Mutational analysis of an antibody Fv against a TetR family C-terminal domain

The site poses a problem of mixed chemistry. Its largely helical surface places leucine, isoleucine, valine and tryptophan among acidic and basic side chains, so a binder must cover nonpolar patches without stranding the neighbouring charges away from water. The target is a TetR family transcriptional regulator C-terminal domain-containing protein from Actinomycetes, and the sequence shown may be one domain of it. All structures and binding effects here are computational predictions, with no experimental measurement behind them.

Target sequence: MANLADFDSRPGQVRDALSRQHRDWLALIESELRHAVDAGEIAELDTGLVAFQIDAVLAAANTALRLGDEDAVDKVRRVVDGFLAPPR

Starting antibody Fv: VH: EVQLVESGGALVQPGRSLRLSCAASGFPFELFSMHWVRQAPGKGLEWVSGIYWLKDFKGYADSVKGRFTISRDNAKNSLYLQVNSLRAEDTALYYCVKEAPPSGMFDDDDLYKNYWGQGTLVTVSS VL: DIVMTQFPLSLPVTPGEPASISCRSSQSLLNSYGANLLDWYLQKPGQSPQLLIYLASNRASGVPDRFSGSGSGTDFTLKISRVEAEDVGVYYCMQSLKRYTFGQGTRLEIK

Modelled complex:
């Protein structure tokens, strides 16, 4: 992952490219949520909002991994399980 | 280097069952969504089933729902497809597919590609 | 189910000339983030498919810049600015908004 600090003061073209990359990332997460809802694996939810929440959790996990917390992947799975409800 | 090696395809009679396997290497397997895609001889591509890194949720094409079961074993880096009640129209080369990651956790490298195996052939004939 | 329709199904081209392949979906492929969930694949003779373009317009890693994708909603185009012999194969579009559906394929051949 590119160092975000390297882009904070750059021209608008670089900032726009990073924004598109992040949007595309969120869209891929939302796509997986939509597939799970459509398959009946989880209850209907705001896929855009939950994608944002999952992105935030993954960002935290990336930081934790870089600081040596080898349990970060398991923490992501446990936190995400808390966001997702089975269908009624 | 990412590698996907499928196995378990065979020539079988209608109504029989097979278990297809895909041995994966070169990436942290449990963090990636995986799929089966098939291609009948001389025909186009058809998505069959997927299993998502997110809580291992599973999806199936309508043509196989109720007959096929996807699963994964993260300890063995292996993806499976149990194919039951096989029909002539299930004859195809079955590809194991690694989806590009839904996560920005990884630095730029080969992990941000979709990868396909060579396929394993299932032939269903009387 | 979202139906994906490709045009043309067969595309003979002269090396060095441009090529264009169209893909139409039965419903819009935009999601809530404004991304078009449409990918393009190439299957070269005797090979497994390979990703060319994801999310309508992003080239996958290692794909030459002569390949470009465009379009939004229901109508999408893959363009090859100058066809080379190595571009021969079958091109598929695929939607990922609701499960996954491939188009029928477009066979690109050198004439």
């Amino acid at each position: 992952m590119a160092n975000l600090a390297d882009f904070d003061s750059r021209p608008g073209q670089v900032r726009d490219a990073l924004s598109r990359q992040h949007r595309d990332w969120l869209a891929l997460i939302e796509s997986e949520l939509r597939h799970a809802v459509d398959a009946g694996e989880i209850a209907e939810l705001d896929t855009g909002l939950v994608a944002f929440q999952i992105d935030a959790v993954l960002a935290a996990a990336n930081t934790a991994l870089r600081l040596g917390d080898e349990d970060a992947v398991d923490k992501v799975r446990r936190v995400v399980d808390g966001f997702l409800a089975p269908p009624r | 280097e990412v590698q996907l090696v499928e196995s378990g395809g065979a020539l079988v009679q209608p109504g029989r069952s097979l278990r297809l396997s895909c041995a994966a290497s070169g990436f942290p397997f449990e963090l990636f969504s995986m799929h089966w895609v098939r291609q009948a001889p001389g025909k186009g591509l058809e998505w069959v089933s997927g299993i998502y890194w997110l809580k291992d949720f599973k999806g199936y094409a309508d043509s196989v729902k109720g007959r096929f079961t996807i699963s994964r074993d993260n300890a063995k880096n292996s993806l499976y497809l149990q194919v039951n009640s096989l029909r002539a129209e299930d004859t195809a080369l079955y590809y194991c597919v690694k989806e590009a990651p839904p996560s920005g956790m990884f630095d730029d490298d080969d992990l941000y590609k979709n990868y396909w195996g060579q396929g394993t052939l299932v032939t269903v004939s009387s | 189910d979202i139906v994906m329709t490709q045009f043309p199904l067969s595309l003979p081209v002269t090396p060095g000339e441009p090529a264009s392949i169209s893909c139409r979906s039965s419903q819009s492929l935009l999601n809530s983030y404004g991304a078009n969930l449409l990918d393009w694949y190439l299957q070269k003779p005797g090979q497994s498919p390979q990703l060319l373009i994801y999310l309508a317009s992003n080239r996958a890693s290692g794909v030459p810049d002569r390949f470009s994708g465009s379009g939004s909603g229901t109508d999408f185009t893959l363009k090859i600015s100058r066809v080379e012999a190595e571009d021969v194969g079958v091109y598929y579009c695929m939607q990922s908004l609701k499960r996954y559906t491939f188009g029928q394929g477009t066979r690109l051949e050198i004439k």

Residues are numbered sequentially along each chain, not by an antibody convention. Each candidate is made from, and compared with, the best design so far, called the template.

(1) Heavy-chain K55N, F106I and D107L together score below the template. In the template, heavy-chain K55 lies against target D81 and L84, heavy-chain F106 forms a backbone-to-backbone hydrogen bond with target M1, and heavy-chain D107 grazes target M1 and R66. The candidate cannot be placed reliably on the target, so its contacts are unknown. Removing a positive charge beside an aspartate and a negative charge near an arginine may contribute. The starting design remains the template.

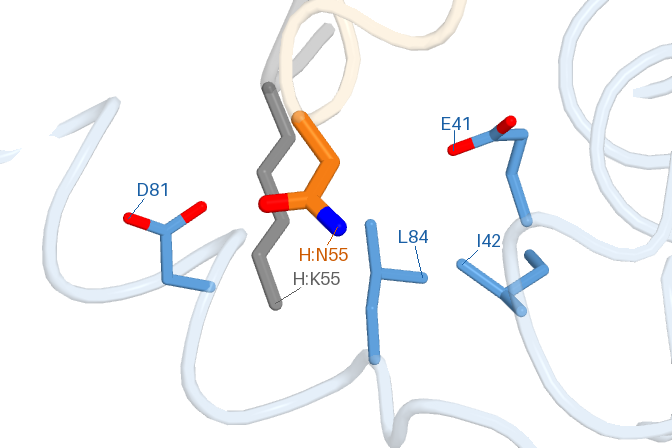
Heavy-chain K55N is shown with the old side chain in gray, the new one in orange, and target E41, I42, D81 and L84 in blue. Dashes in these pictures mark polar contacts in a single prediction; some don't hold up in repeat predictions, and the text doesn't count them.

(2) Heavy-chain A100F with light-chain N31M leaves predicted affinity essentially unchanged. Heavy-chain A100 has no consistent contact, whereas phenylalanine reaches target L28. Light-chain N31 hydrogen-bonds to target E30 and the A27 backbone; methionine touches both residues but forms neither bond. Elsewhere, contacts appear with target S31, E32 and L58, while others lapse, including a backbone hydrogen bond from light-chain S32 to target E30. Added packing may roughly offset lost polar bonds. Neither mutation is carried forward.

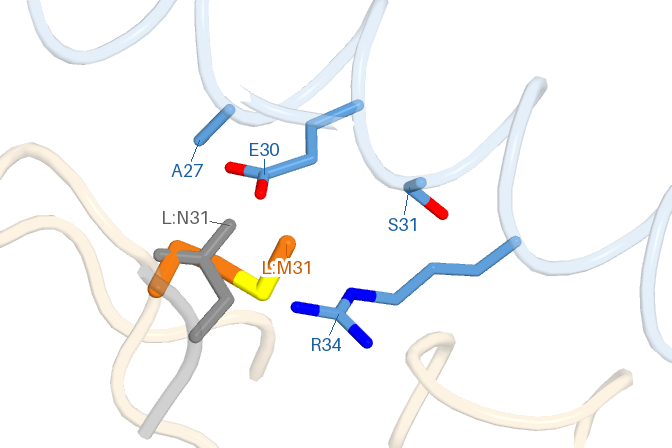
Light-chain N31M is shown with target A27, E30, S31 and R34.

(3) With heavy-chain L31V and F106T and light-chain A35D, the modelled interaction gets weaker. Beforehand, heavy-chain L31 has no stable contact, heavy-chain F106 bonds to target M1 through its backbone, and light-chain A35 sits just within reach of target R23, D24 and A27. An aspartate there could be repelled by target D24, but the candidate's binding geometry is too uncertain to confirm this. The template is retained.

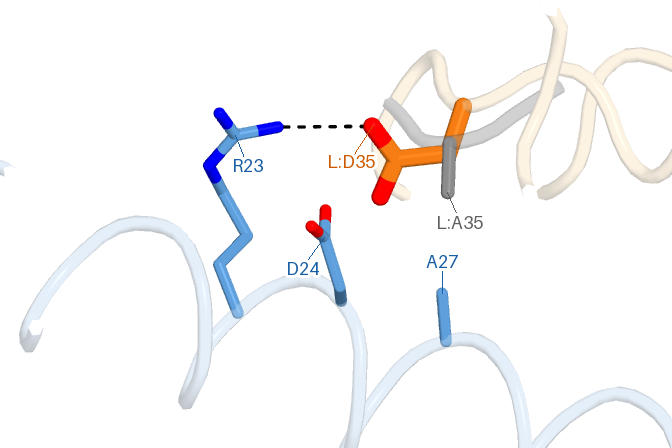
Light-chain A35D is shown with target R23, D24 and A27.

(4) The candidate carrying heavy-chain S103M and light-chain N31P is predicted to bind more weakly. In the template, heavy-chain S103 rests against target W25, and light-chain N31 hydrogen-bonds to target A27 and E30. No dependable model of the new contacts emerges. Proline has no hydrogen-bond donor and restricts the backbone, so it may disturb CDR-L1, although the bulkier methionine could also be responsible. Both mutations are dropped.

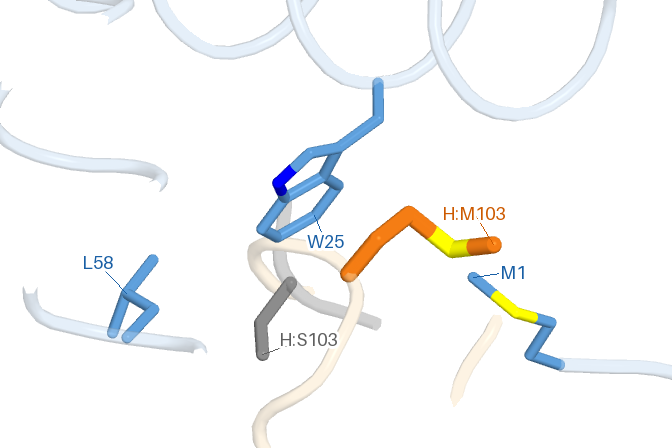
Heavy-chain S103M is shown with target M1, W25 and L58.

(5) Light-chain L97R and R99Y increase predicted affinity. Light-chain position 97 only skims target R34 and H35, with either side chain. At light-chain position 99, tyrosine keeps the backbone hydrogen bond to target H35 and adds packing against it, plausibly because an aromatic ring suits the flat imidazole. Heavy-chain Y52 also gains a hydrogen bond to target H35, and heavy-chain W53 meets target I54, while light-chain S32 and S96 lose backbone bonds to target E30 and S31, respectively. This candidate becomes the template.

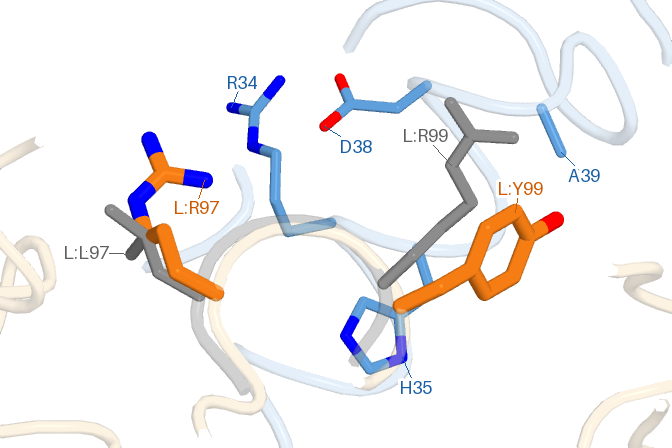
Light-chain R99Y and L97R are shown with target R34, H35, D38 and A39.

(6) Heavy-chain F106H with light-chain G34Y scores far below the template. The original residues make only marginal contact, heavy-chain F106 with target N62 and light-chain G34 with target R23, and the candidate has no trustworthy placement. These contacts do not explain so large a loss. One possibility is that CDR-L1 needs the small size or backbone freedom of glycine. The template stands.

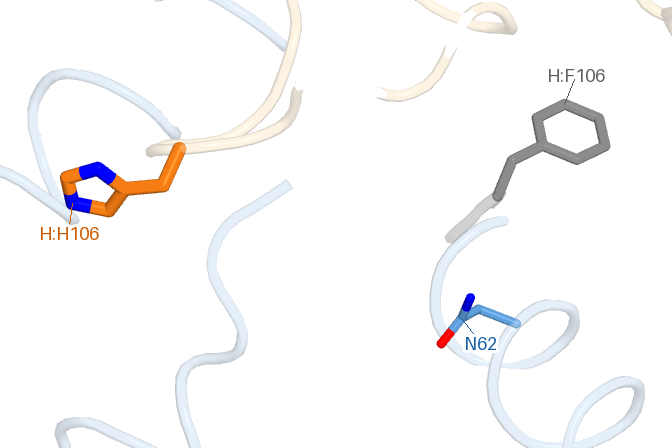
Heavy-chain F106H is shown with target N62, with the candidate laid onto the template's pose.

(7) Predicted affinity decreases sharply with heavy-chain Y52R and light-chain Y33H and R97G. In the template, heavy-chain Y52 contacts target E32 and H35 and hydrogen-bonds to the latter. Light-chain Y33 covers target L26, A27, E30 and G48 and bonds to the G48 backbone, whereas light-chain R97 is peripheral. The new contacts cannot be assigned with confidence. Replacing two well-engaged tyrosines is a likely cause, though no mutation is isolated, and none is kept.

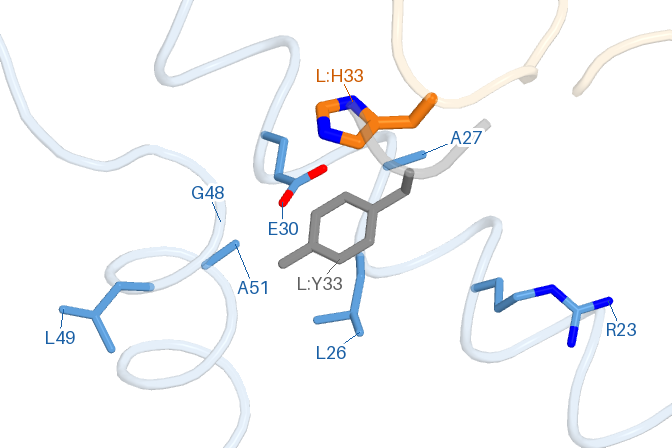
Light-chain Y33H is shown with target R23, L26, A27, E30, G48, L49 and A51.

(8) Heavy-chain M105L alone makes the modelled interaction stronger. Methionine lies against target L58, A61 and L65, with a backbone hydrogen bond to target N62. Leucine retains all but the L65 contact, so added contacts do not account for the gain. Its branched, less flexible side chain may fit this nonpolar patch at a lower cost in conformational freedom. The mutation enters the template.

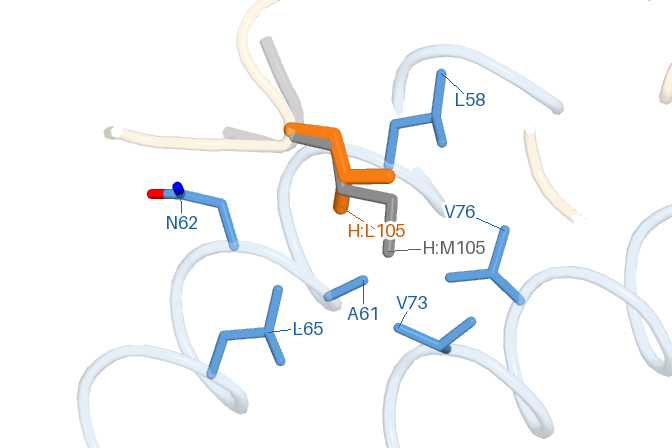
Heavy-chain M105L is shown with target L58, A61, N62, L65, V73 and V76.

(9) The candidate with heavy-chain L54I, A100F and G104Q is predicted to bind more tightly. Heavy-chain position 54 narrows its contacts from target E32, L33 and L84 to L33 alone. Heavy-chain F100 reaches target W25 and L28, where alanine makes no lasting contact, and heavy-chain Q104 exchanges glycine's backbone bond to target N62 for packing against W25. Light-chain Y33 gains target R23, while light-chain N31 loses its packing with target A27. Better burial of the tryptophan and leucine is a plausible benefit, but A100F also occurs in the neutral candidate 2 and cannot take sole credit. All three mutations are carried forward.

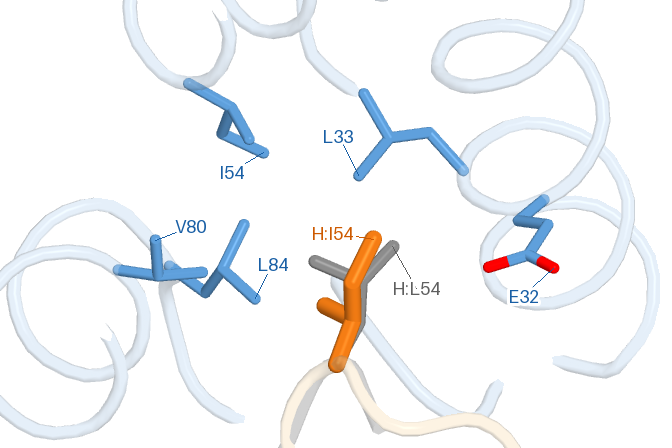
Heavy-chain L54I is shown with target E32, L33, I54, V80 and L84.

(10) Light-chain Y99R, a reversion, scores below the template. Tyrosine sits against target H35, whereas arginine hardly reaches it, and a hydrogen bond between heavy-chain W53 and target E32 also disappears. This single mutation supports the inference from candidate 5 that aromatic packing at the histidine contributes. The template keeps tyrosine.

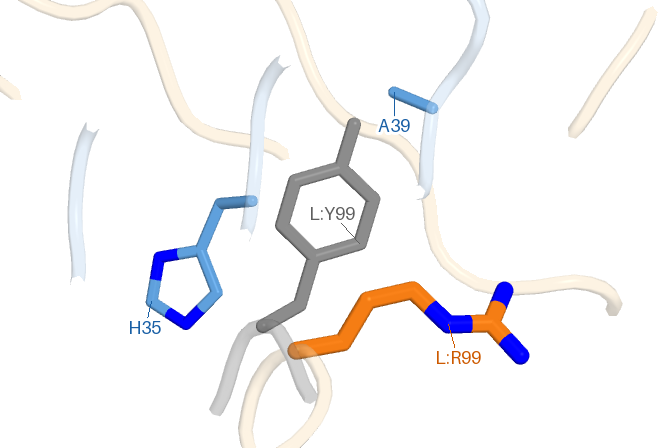
Light-chain Y99R is shown with target H35 and A39.

(11) Heavy-chain F57R greatly decreases predicted affinity. Phenylalanine spans target A36, E41, I42 and L84; arginine contacts target H35, A36 and E41, leaving I42 and L84. Farther away, heavy-chain L105 loses target L58 and A61, although heavy-chain P101 gains target W25. Despite the nearby glutamate, this part of the site appears to favor nonpolar coverage over a complementary charge. The mutation is discarded.

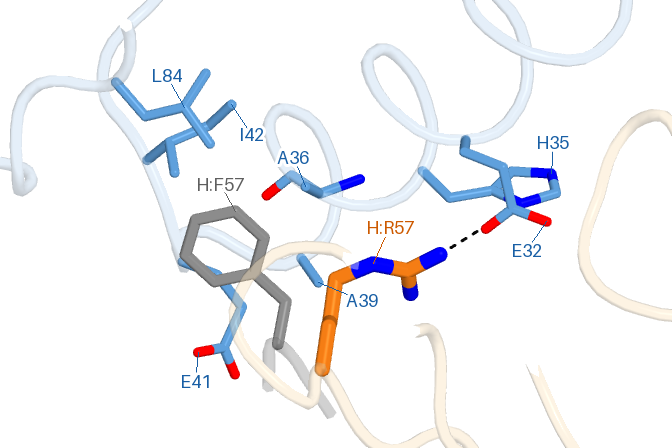
Heavy-chain F57R is shown with target E32, H35, A36, A39, E41, I42 and L84.

(12) Light-chain S32L and S96G together score above the template. Light-chain S32 only brushes target E30, whereas leucine settles against it, perhaps using the nonpolar stem of the glutamate. Light-chain G96 preserves the backbone hydrogen bond to target H35, which requires no side chain. Heavy-chain K55 gains a backbone bond to target D81 and light-chain N31 regains packing with target A27, while heavy-chain W53 loses its bond to target E32. The two mutations cannot be credited separately, and both join the template.

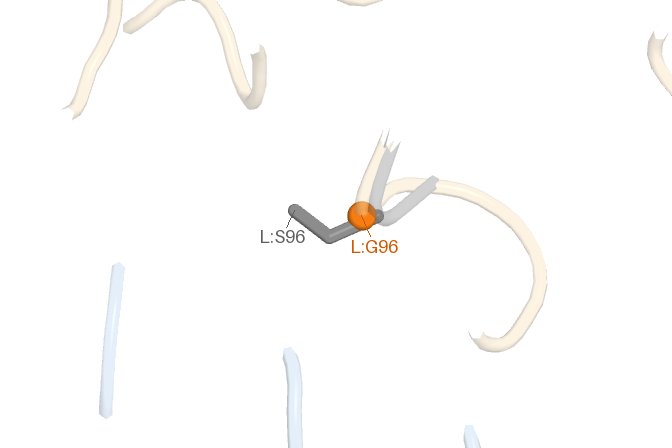
Light-chain S96G is shown, with no target residue close enough to be drawn.

(13) With light-chain N31M and G96S, the modelled interaction gets much weaker. Light-chain N31 touches target A27, but methionine makes no consistent contact. Light-chain position 96 keeps its backbone bond to target H35. Heavy-chain F100 and P102 lose target L28 and I29, respectively, and heavy-chain K55 loses its bond to target D81, while other contacts form with target E32 and L58. Changes this distant suggest a shift in how the whole Fv sits. The template is unchanged.

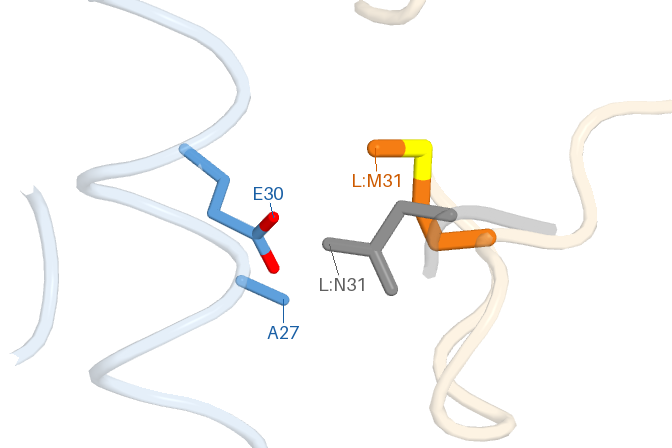
Light-chain N31M is shown with target A27 and E30.

(14) Heavy-chain F57V with light-chain N31Q is predicted to bind more weakly. Valine keeps target A36 and E41 but falls short of I42 and L84. Glutamine retains the contact with target A27 and adds hydrogen bonds to its backbone and to target E30. Meanwhile, heavy-chain K55 moves from target D81 to I42, and heavy-chain F100 loses target L28. In light of candidate 11, losing the phenyl ring probably outweighs the new polar bonds. Neither mutation is kept.

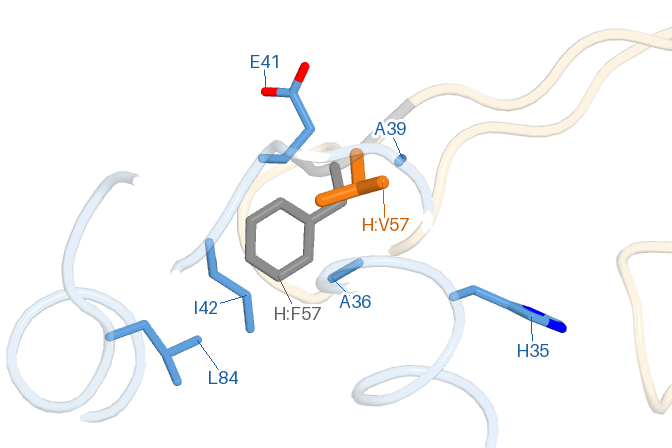
Heavy-chain F57V is shown with target H35, A36, A39, E41, I42 and L84.

(15) Heavy-chain P102L and light-chain N31M decrease predicted affinity. Leucine adds target L28 and E32 to proline's contact with I29, and methionine adds target E30 to asparagine's contact with A27. However, light-chain L32 loses target E30, heavy-chain L31 loses target R77, and heavy-chain K55 loses its backbone bond to target D81. The larger side chains may gain local contact at the expense of the overall fit, or proline may help to shape CDR-H3. The template is retained.

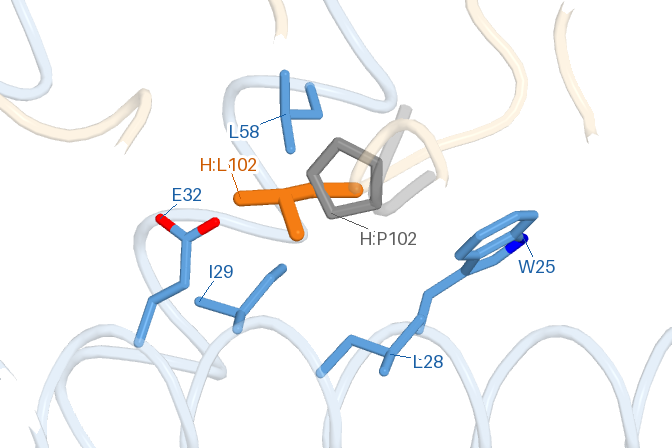
Heavy-chain P102L is shown with target W25, L28, I29, E32 and L58.

The best design overall is candidate 12, which scores far above the starting design and has an interface modelled with moderate confidence. It carries heavy-chain L54I, A100F, G104Q and M105L, and light-chain S32L, S96G, L97R and R99Y.

Final antibody Fv: VH: EVQLVESGGALVQPGRSLRLSCAASGFPFELFSMHWVRQAPGKGLEWVSGIYWIKDFKGYADSVKGRFTISRDNAKNSLYLQVNSLRAEDTALYYCVKEFPPSQLFDDDDLYKNYWGQGTLVTVSS VL: DIVMTQFPLSLPVTPGEPASISCRSSQSLLNLYGANLLDWYLQKPGQSPQLLIYLASNRASGVPDRFSGSGSGTDFTLKISRVEAEDVGVYYCMQGRKYYTFGQGTRLEIK

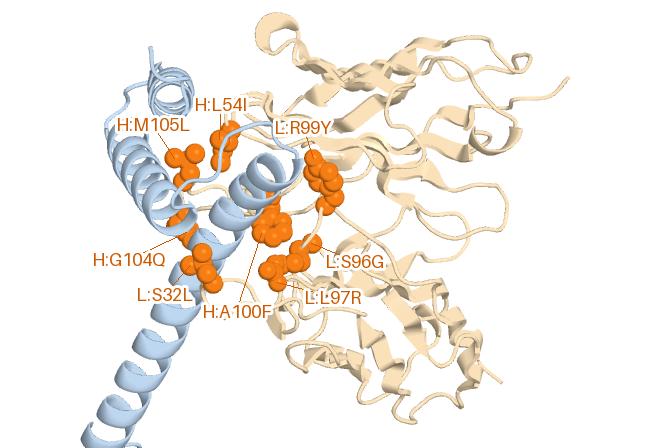
The final complex is shown with the target in pale blue, the binder in pale orange, and side chains that differ from the start as orange spheres.

The predictions favor a binder that presents aromatic and branched nonpolar side chains to this target. Single mutations give the clearest support to phenylalanine at heavy-chain 57 against target I42 and L84, leucine at heavy-chain 105 against target L58 and A61, and tyrosine at light-chain 99 against target H35. Heavy-chain Y52 and light-chain Y100 also surround that histidine, heavy-chain W53 covers target I54, L58, V76 and V80, and light-chain Y33 combines packing with a bond to the target G48 backbone. Heavy-chain F100 at target L28 and light-chain L32 at target E30 are favored only as parts of combinations. Among polar contacts, heavy-chain K55 engages target D81, and heavy-chain D56 and D107 form modelled salt bridges with target R77 and R66, respectively, though none is tested alone.

The predictions disfavor exchanging the interface aromatics for arginine, even beside an acidic residue. They also give no reason to replace light-chain N31 or heavy-chain F106: no candidate altering either scores above its template, although each carries other mutations too. Added contact at one position appears to help only when the rest of the interface stays largely in place.